# Substitutions in a nanobody against a Rhizobiaceae toxin

A histidine, able both to pack and to hydrogen-bond, sits among aromatic and acidic residues in this site on a toxin from a Rhizobiaceae bacterium.

Target sequence: MARYRLSRIADQKIESIYEYSILRFGEAQADSYFLGLHDLFELLASNPLMGQEEPELGDGIRRFLYEAHIVFYRPMSDGVLILDLKGVRQR

Starting nanobody (VHH): QVQLVESGGGLVQPGGSLRLSCVDSRSIFFFSTRNWYRQAPGKERELVAALTVRGSTDYADSVKGRFTISRDNAKNTVYLQMRDLKPEDTAVYYCNLELLREDADDPWGQGTQVTVSS

Co-folded model of the target and the binder:
């Protein structure tokens, strides 16, 4: 069965983003955003090649835009490894 | 490292109620299935309740209708509300997370004792 796993970096980023989202937007909006993110990770695990290749970051690394964040991941034999998340506004 | 701390155990009479809490300020419970297990003296550890990311619940047959698992994601806390407690519910209760981490084992708390005695 296909599944997603989180790198240590992704896990830490997710925690930071969630804490910020609670403070900035409130619990309901933060939870809704993160349910959608969970659903995306499951979709990527079932469709590992759907994201755009990002060869400048390394072989096999792909990216997918989710709302305010870009999800970086790598296909695995039974799903995906979520490598990192970065905000889309980098100014 | 994730560190889980259970609380809320104690001594109660049959028919009583307790609410157990499990908290960790170092990880997001949101992306983990949250479990309560228990272990009675001389018995193997058994799953009591589970709560998935999307909020689905599962209960051991022996506790259905009496125990409720719930969460407060903003506080990184999972709860086990226990009602109509019976002597056979006497055990150490442990919380556990099913992490989806590549590089870490699933964390366990140290447990909280629940004793149901007349």
């Amino acid at each position: 069965m296909a599944r997603y796993r989180l790198s240590r970096i992704a896990d830490q980023k997710i925690e930071s983003i969630y804490e910020y989202s609670i403070l900035r937007f409130g619990e309901a909006q933060a939870d809704s955003y993160f349910l959608g993110l969970h659903d995306l990770f499951e979709l990527l695990a079932s469709n590992p090649l759907m994201g755009q290749e990002e060869p400048e970051l390394g072989d096999g690394i792909r990216r997918f835009l989710y709302e305010a964040h870009i999800v970086f991941y790598r296909p695995m034999s039974d799903g995906v490894l979520i490598l990192d998340l970065k905000g889309v506004r980098q100014r | 490292q994730v560190q889980l701390v259970e609380s809320g155990g104690g001594l109660v009479q049959p028919g009583g109620s307790l609410r157990l809490s499990c908290v960790d300020s170092r990880s997001i419970f949101f992306f983990s299935t949250r479990n309560w297990y228990r272990q009675a003296p001389g018995k193997e550890r058994e799953l009591v309740a589970a709560l998935t990311v999307r909020g689905s619940t599962d209960y051991a047959d022996s506790v259905k209708g009496r125990f409720t698992i719930s969460r407060d994601n903003a506080k990184n806390t999972v709860y086990l509300q226990m009602r109509d407690l019976k002597p056979e519910d006497t055990a150490v209760y442990y919380c556990n997370l099913e992490l989806l981490r590549e590089d870490a084992d699933d964390p366990w708390g140290q447990g909280t004792q629940v004793t149901v005695s007349s």

That histidine is the target's H38. Numbering runs sequentially along each chain, without an antibody scheme. The binder's CDR1 and CDR2 loops meet the target's helices, while CDR3 lies along a strand. Every structure and effect on binding here comes from computation rather than experiment. Each round modifies the template, the best design so far.

## Round 1: F30K and E102V

Q: Binder F30 rests against target Y18, D31, F34 and L35, while E102 touches target L81 and pairs backbones with L6. What do F30K and E102V do?

A: Predicted binding is about the same, and the template stays. K30 hydrogen-bonds to target Y18 and forms salt bridges with E27 and D31, perhaps offsetting lost packing. V102 keeps the glutamate's contacts.

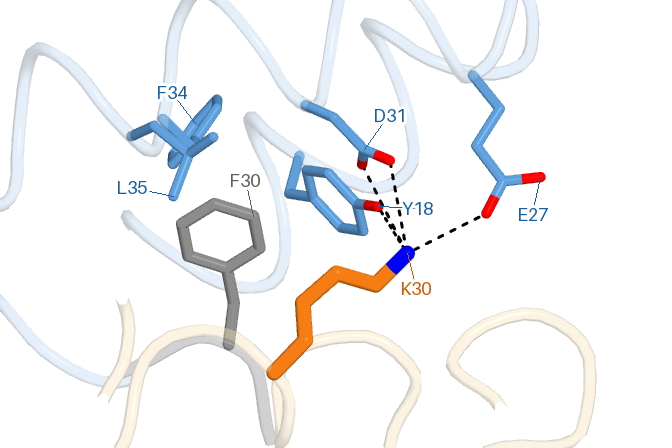
F30K, old side chain gray and new orange, with target Y18, E27, D31, F34 and L35 in blue. Only one of the repeated predictions is pictured each time, with dashes for its possible hydrogen bonds; the text goes by what most predictions agree on, which may be fewer bonds.

## Round 2: F31E and R101H

Q: Binder F31 nestles among target Y4, I14, F34, L37, H38 and F41. Binder R101 touches target L6 and R8 and salt-bridges D11. How do F31E and R101H fare?

A: Computed binding goes down sharply. No reliable complex emerges, though a charge in that largely hydrophobic pocket is plausibly costly.

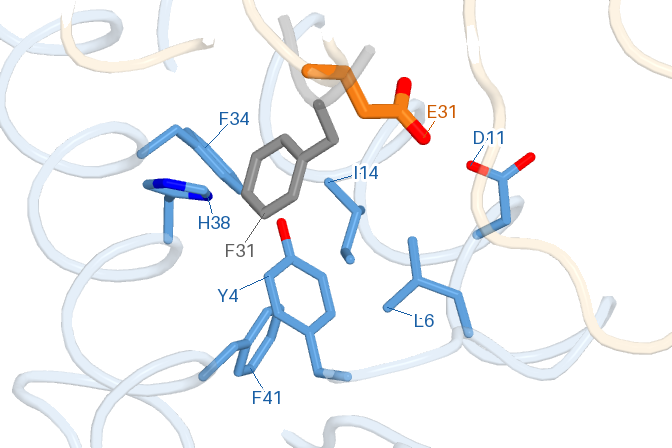
F31E with target Y4, I14, F34, H38 and F41.

## Round 3: F31Y and E102K

Q: With binder F31 in that pocket and E102 on the target strand, what follows from F31Y and E102K?

A: Predicted affinity is lower. The binder shifts: Y31 retains only target I14 and F34, and K102 meets target R3 without the backbone bond to L6. Either loss could matter.

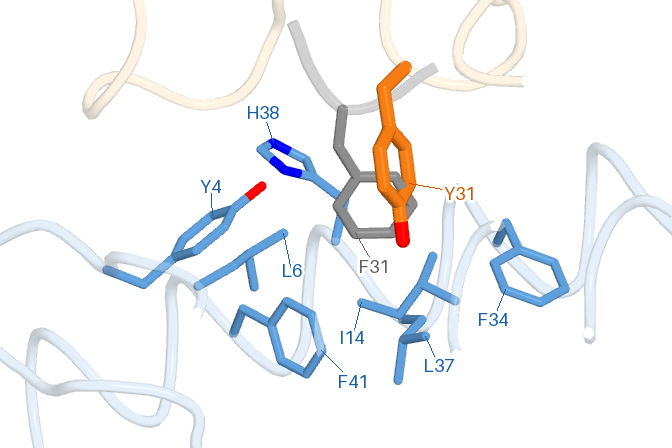
F31Y with target Y4, I14, F34, L37 and H38.

## Round 4: F30M and R101W

Q: Binder F30 lies against the helices, and R101 pairs with target D11. What about F30M and R101W?

A: This is expected to be a weaker binder. M30 loses target F34. W101 hydrogen-bonds to target R5 and D11, but its neutral ring cannot form the salt bridge, a possible cost.

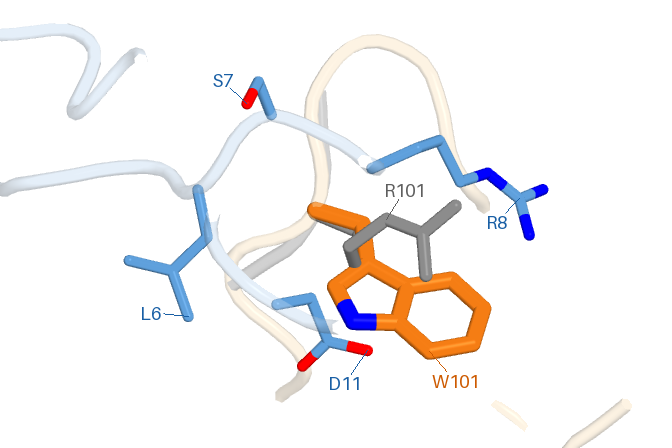
R101W with target L6, S7, R8 and D11.

## Round 5: R54Y and R101Y

Q: Binder R54 touches target L35 and salt-bridges D39, as R101 does target D11. What do R54Y and R101Y bring?

A: Predicted binding is weaker. The new contacts are uncertain, but removing positive charges opposite aspartates is a likely reason.

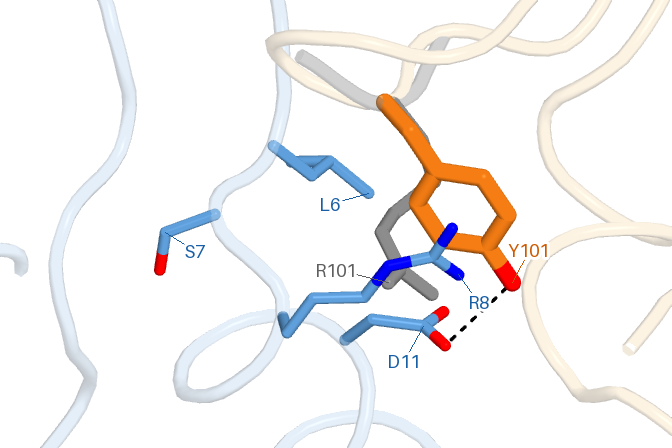
R101Y with target L6, S7, R8 and D11.

## Round 6: S27H and I28Y

Q: Binder S27 grazes target E15, while I28 lies against target I14, E15 and Y18. How do S27H and I28Y compare?

A: Computed binding hardly moves, and the template stands. Both new rings merely brush target E15, suggesting that the isoleucine's packing is dispensable in this template.

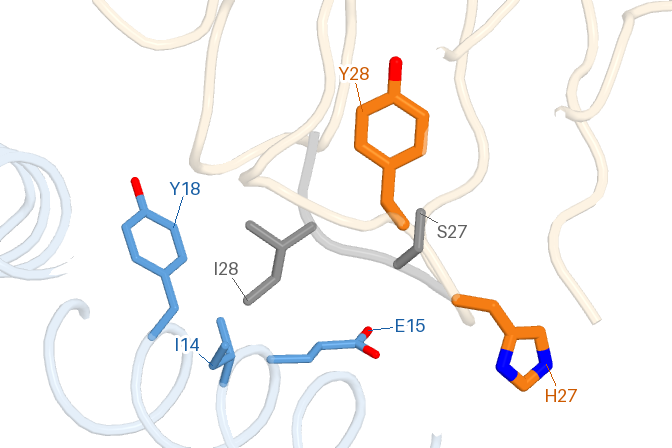
I28Y and S27H with target I14, E15 and Y18.

## Round 7: F30M and L100D

Q: Binder F30 contacts the helices, and L100 touches target Y4 while pairing backbones with L6. What happens with F30M and L100D?

A: Predicted affinity is lower. M30 holds only target Y18 and F34, while D100 keeps the backbone bond but loses target Y4. Reduced hydrophobic contact at either position may be responsible.

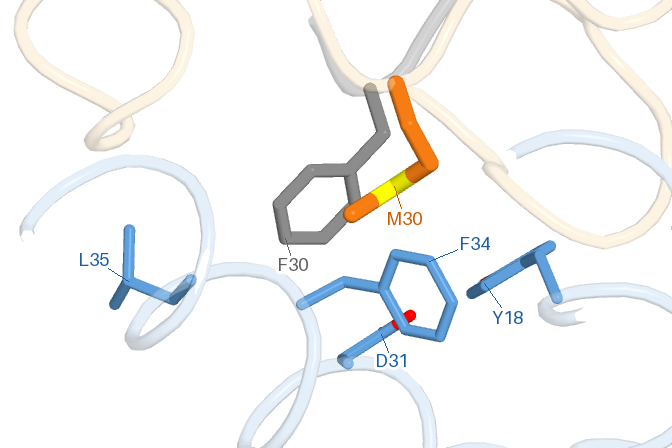
F30M with target Y18, D31, F34 and L35.

## Round 8: V53H and D103W

Q: Binder V53 leans on target H38, and D103 skims target R8. What is the effect of V53H and D103W?

A: Computed binding goes down. Both side chains grow, but without a dependable structure the cause remains open.

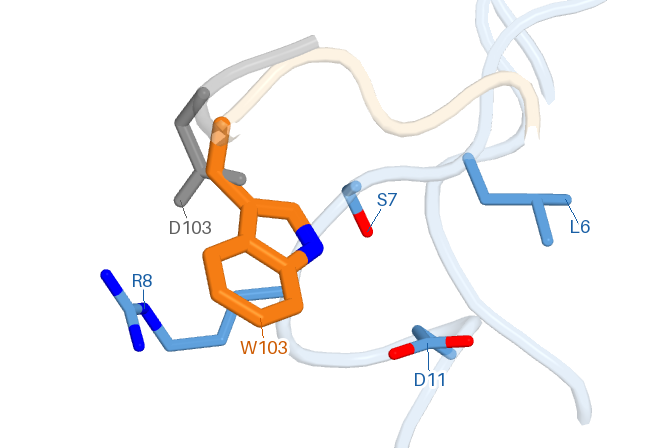
D103W with target L6, S7, R8 and D11.

## Round 9: F31N and E102V

Q: Binder F31 still fills the pocket beside target H38, and E102 meets target L6 and L81. Where do F31N and E102V lead?

A: Predicted binding is much stronger, and this becomes the template. N31 hydrogen-bonds to target D11 and H38 and touches L6 and I14. V102 keeps its backbone bond and meets target R5, while binder V53 gains target F34. A small neutral amide may suit the pocket's polar rim, though neither substitution is tested alone.

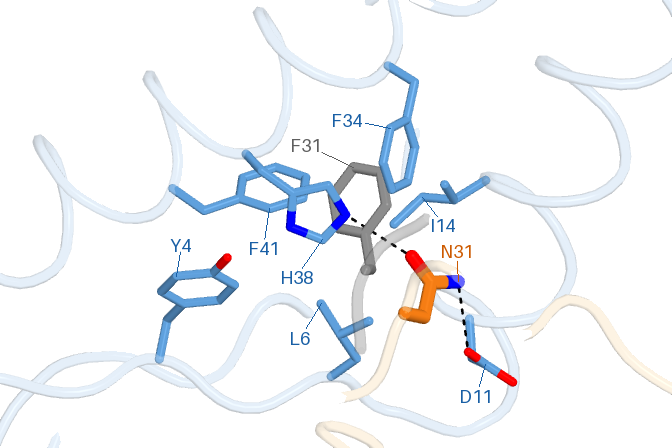
F31N with target L6, D11, I14, F34 and H38.

## Round 10: I28E and L100V

Q: Binder I28 now touches target E15, and L100 contacts target Y4, R5 and L6. What do I28E and L100V do?

A: Predicted affinity is far lower. E28 only grazes target R8 and D11, and V100 loses the backbone hydrogen bond to target R5. A looser hold on the strand, or added negative charge near an acidic helix, could explain it.

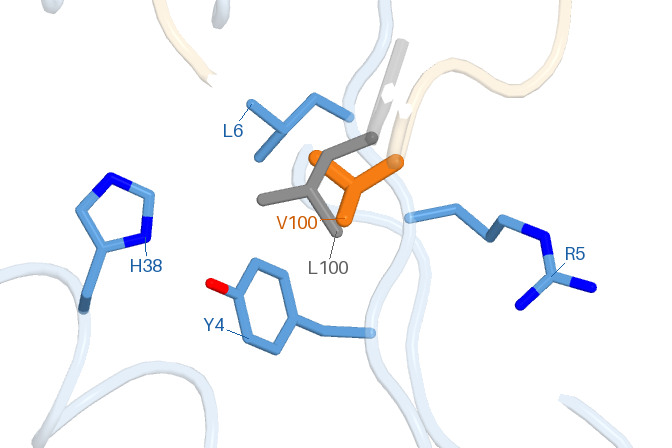
L100V with target Y4, R5, L6 and H38.

## Round 11: I28N and F30N

Q: Binder I28 meets target E15, and F30 now rests on target Y18 and F34. How do I28N and F30N fare?

A: A much weaker binder is expected. N28 scarcely reaches target Y18, N30 makes no lasting contact, and binder N31 loses its bond to target D11. The short side chains may let CDR1 slip.

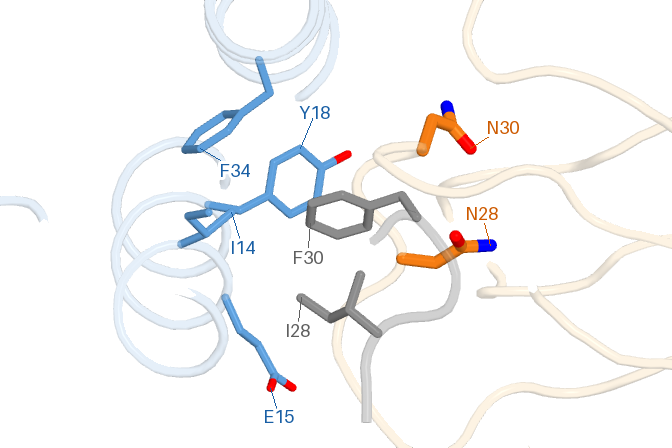
F30N and I28N with target I14, E15, Y18 and F34.

## Round 12: I28L and L99I

Q: Binder I28 contacts target E15, while L99 brushes target R5. What comes of I28L and L99I?

A: Computed binding goes down. L28 just reaches target D11, and I99 has no persistent partner. These small changes offer little explanation.

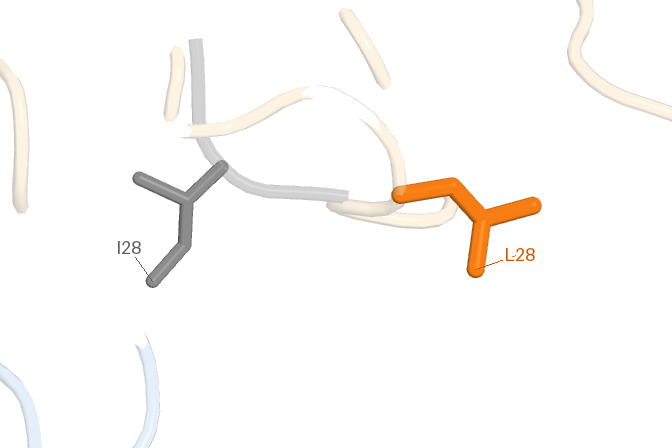
I28L, with the old binder overlaid on the new pose and no target residue near enough to draw.

## Round 13: R101Y and V102D

Q: Binder R101 contacts target R5, R8 and D11, and V102 lies along target R5 and L6. What about R101Y and V102D?

A: Predicted binding is far weaker, with no trustworthy placement of the binder. Aspartate favors strands less than valine does, and tyrosine removes a positive charge near target D11, so both may contribute.

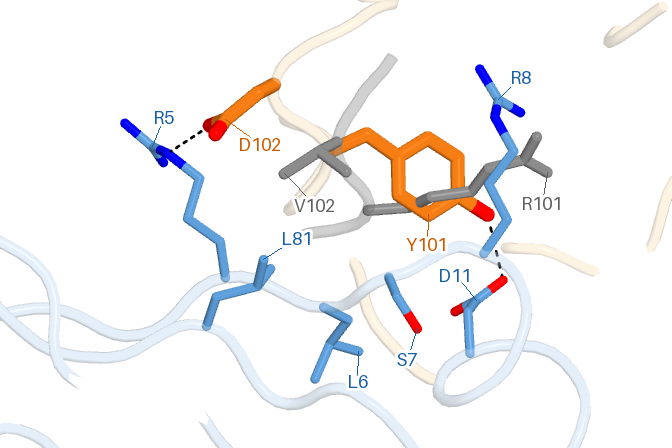
R101Y and V102D with target R5, L6, R8, D11 and L81.

## Round 14: F30K

Q: Binder F30 sits against target Y18 and F34. What does F30K do alone?

A: Predicted affinity is higher, and K30 joins the template. It keeps those partners and adds salt bridges to target E15 and E19, plus a backbone hydrogen bond to E15. Lysine apparently supplies both a long stem for packing and a complementary charge. In round 1, with F31 beside it, it reaches different acids without a gain, so context seems to matter.

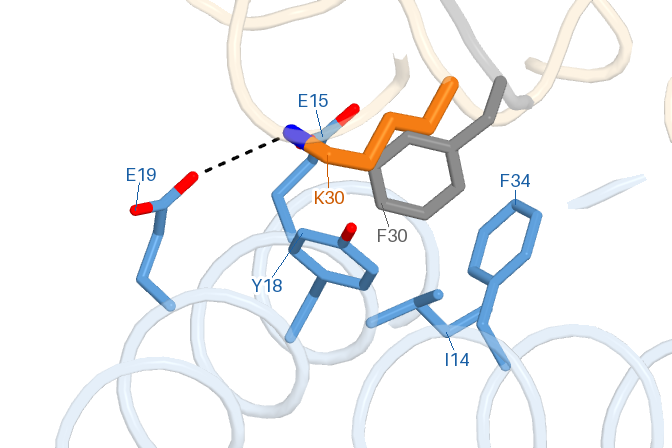
F30K with target E15, Y18, E19 and F34.

## Round 15: S27D and L100F

Q: Binder S27 skims target E15, and L100 fits against target Y4, R5 and L6. What follows from S27D and L100F?

A: Computed binding goes down steeply. The bound arrangement is unresolved, leaving repulsion from target E15 and crowding at the strand as possibilities.

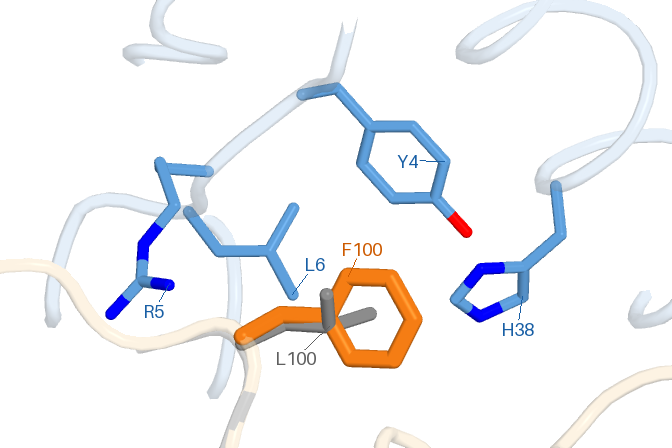
L100F with target Y4, R5, L6 and H38.

## Round 16: L99I and A104G

Q: Binder L99 grazes target R5, and A104 has no regular target contact. How do L99I and A104G compare?

A: This is expected to be a far weaker binder, and no convincing complex is modelled. Contacts do not explain it, although glycine might loosen CDR3.

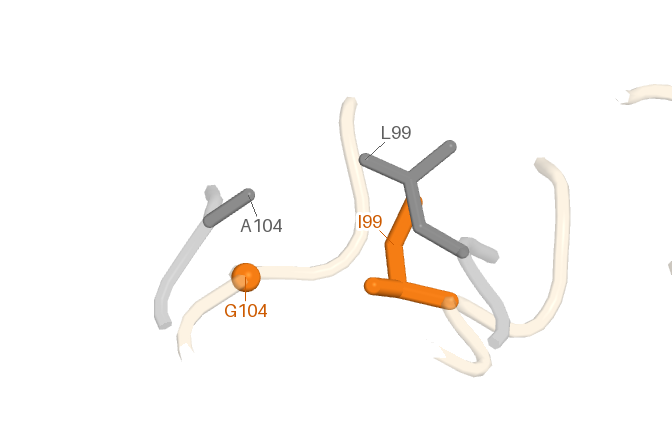
L99I and A104G, with no target residue close enough to show.

## Round 17: R34Q and L99I

Q: Binder R34 makes no lasting target contact, and L99 lightly meets target R5. What do R34Q and L99I bring?

A: Predicted binding is stronger, and both enter the template. Neither gains contacts itself. Binder S27 now hydrogen-bonds to target D11, while binder F29 and K30 lose backbone bonds to target E15. The effect may be indirect, through CDR1 settling differently, and cannot be assigned to either substitution.

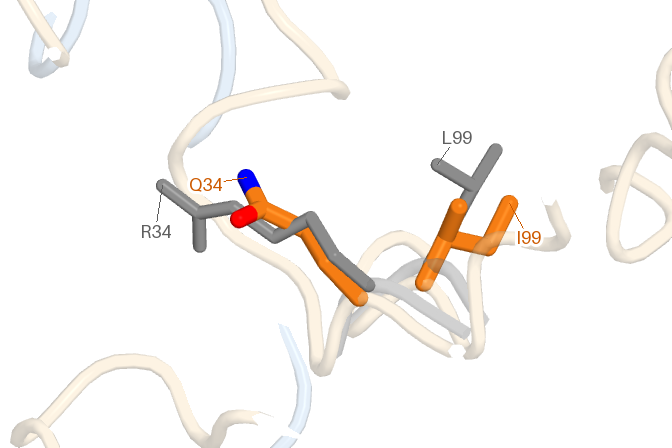
L99I and R34Q, with no target residue within drawing range.

## What this target wants

The best design overall comes from round 17 and carries F30K, F31N, R34Q, L99I and E102V. Its predicted binding is much stronger than that of the starting nanobody.

Final sequence: QVQLVESGGGLVQPGGSLRLSCVDSRSIFKNSTQNWYRQAPGKERELVAALTVRGSTDYADSVKGRFTISRDNAKNTVYLQMRDLKPEDTAVYYCNLEILRVDADDPWGQGTQVTVSS

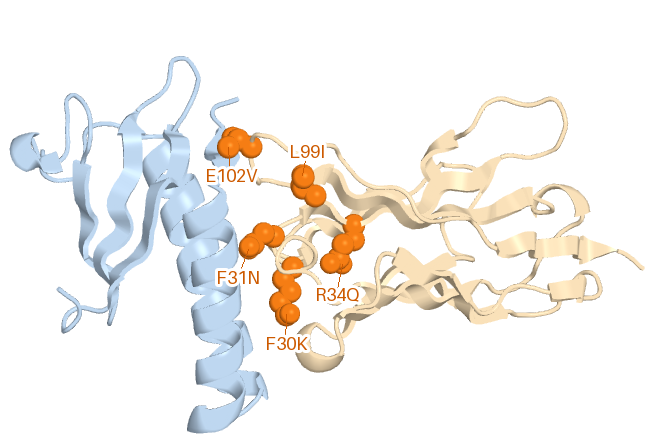
The final complex, target pale blue and binder pale orange, with side chains changed from the start as orange spheres.

On the helices, the predictions favor a small neutral amide at binder position 31, bonding to target D11 and H38. Alongside it they favor lysine at 30, lying against target Y18 and F34 and pairing with E15. The best design also keeps binder S27 against target D11, compact V53 against target F34 and H38, and positive R54 opposite target D39.

Along the strand, the predictions favor backbone pairing with target L6, using leucine at binder position 100 and valine at 102, with arginine between them reaching target D11.

They disfavor designs with acids at binder positions 27, 28, 31 or 100, aspartate or lysine at 102, rings replacing R54 or R101, asparagines at 28 and 30, or glycine at 104. Each of these cautions comes from paired substitutions, so individual blame remains uncertain.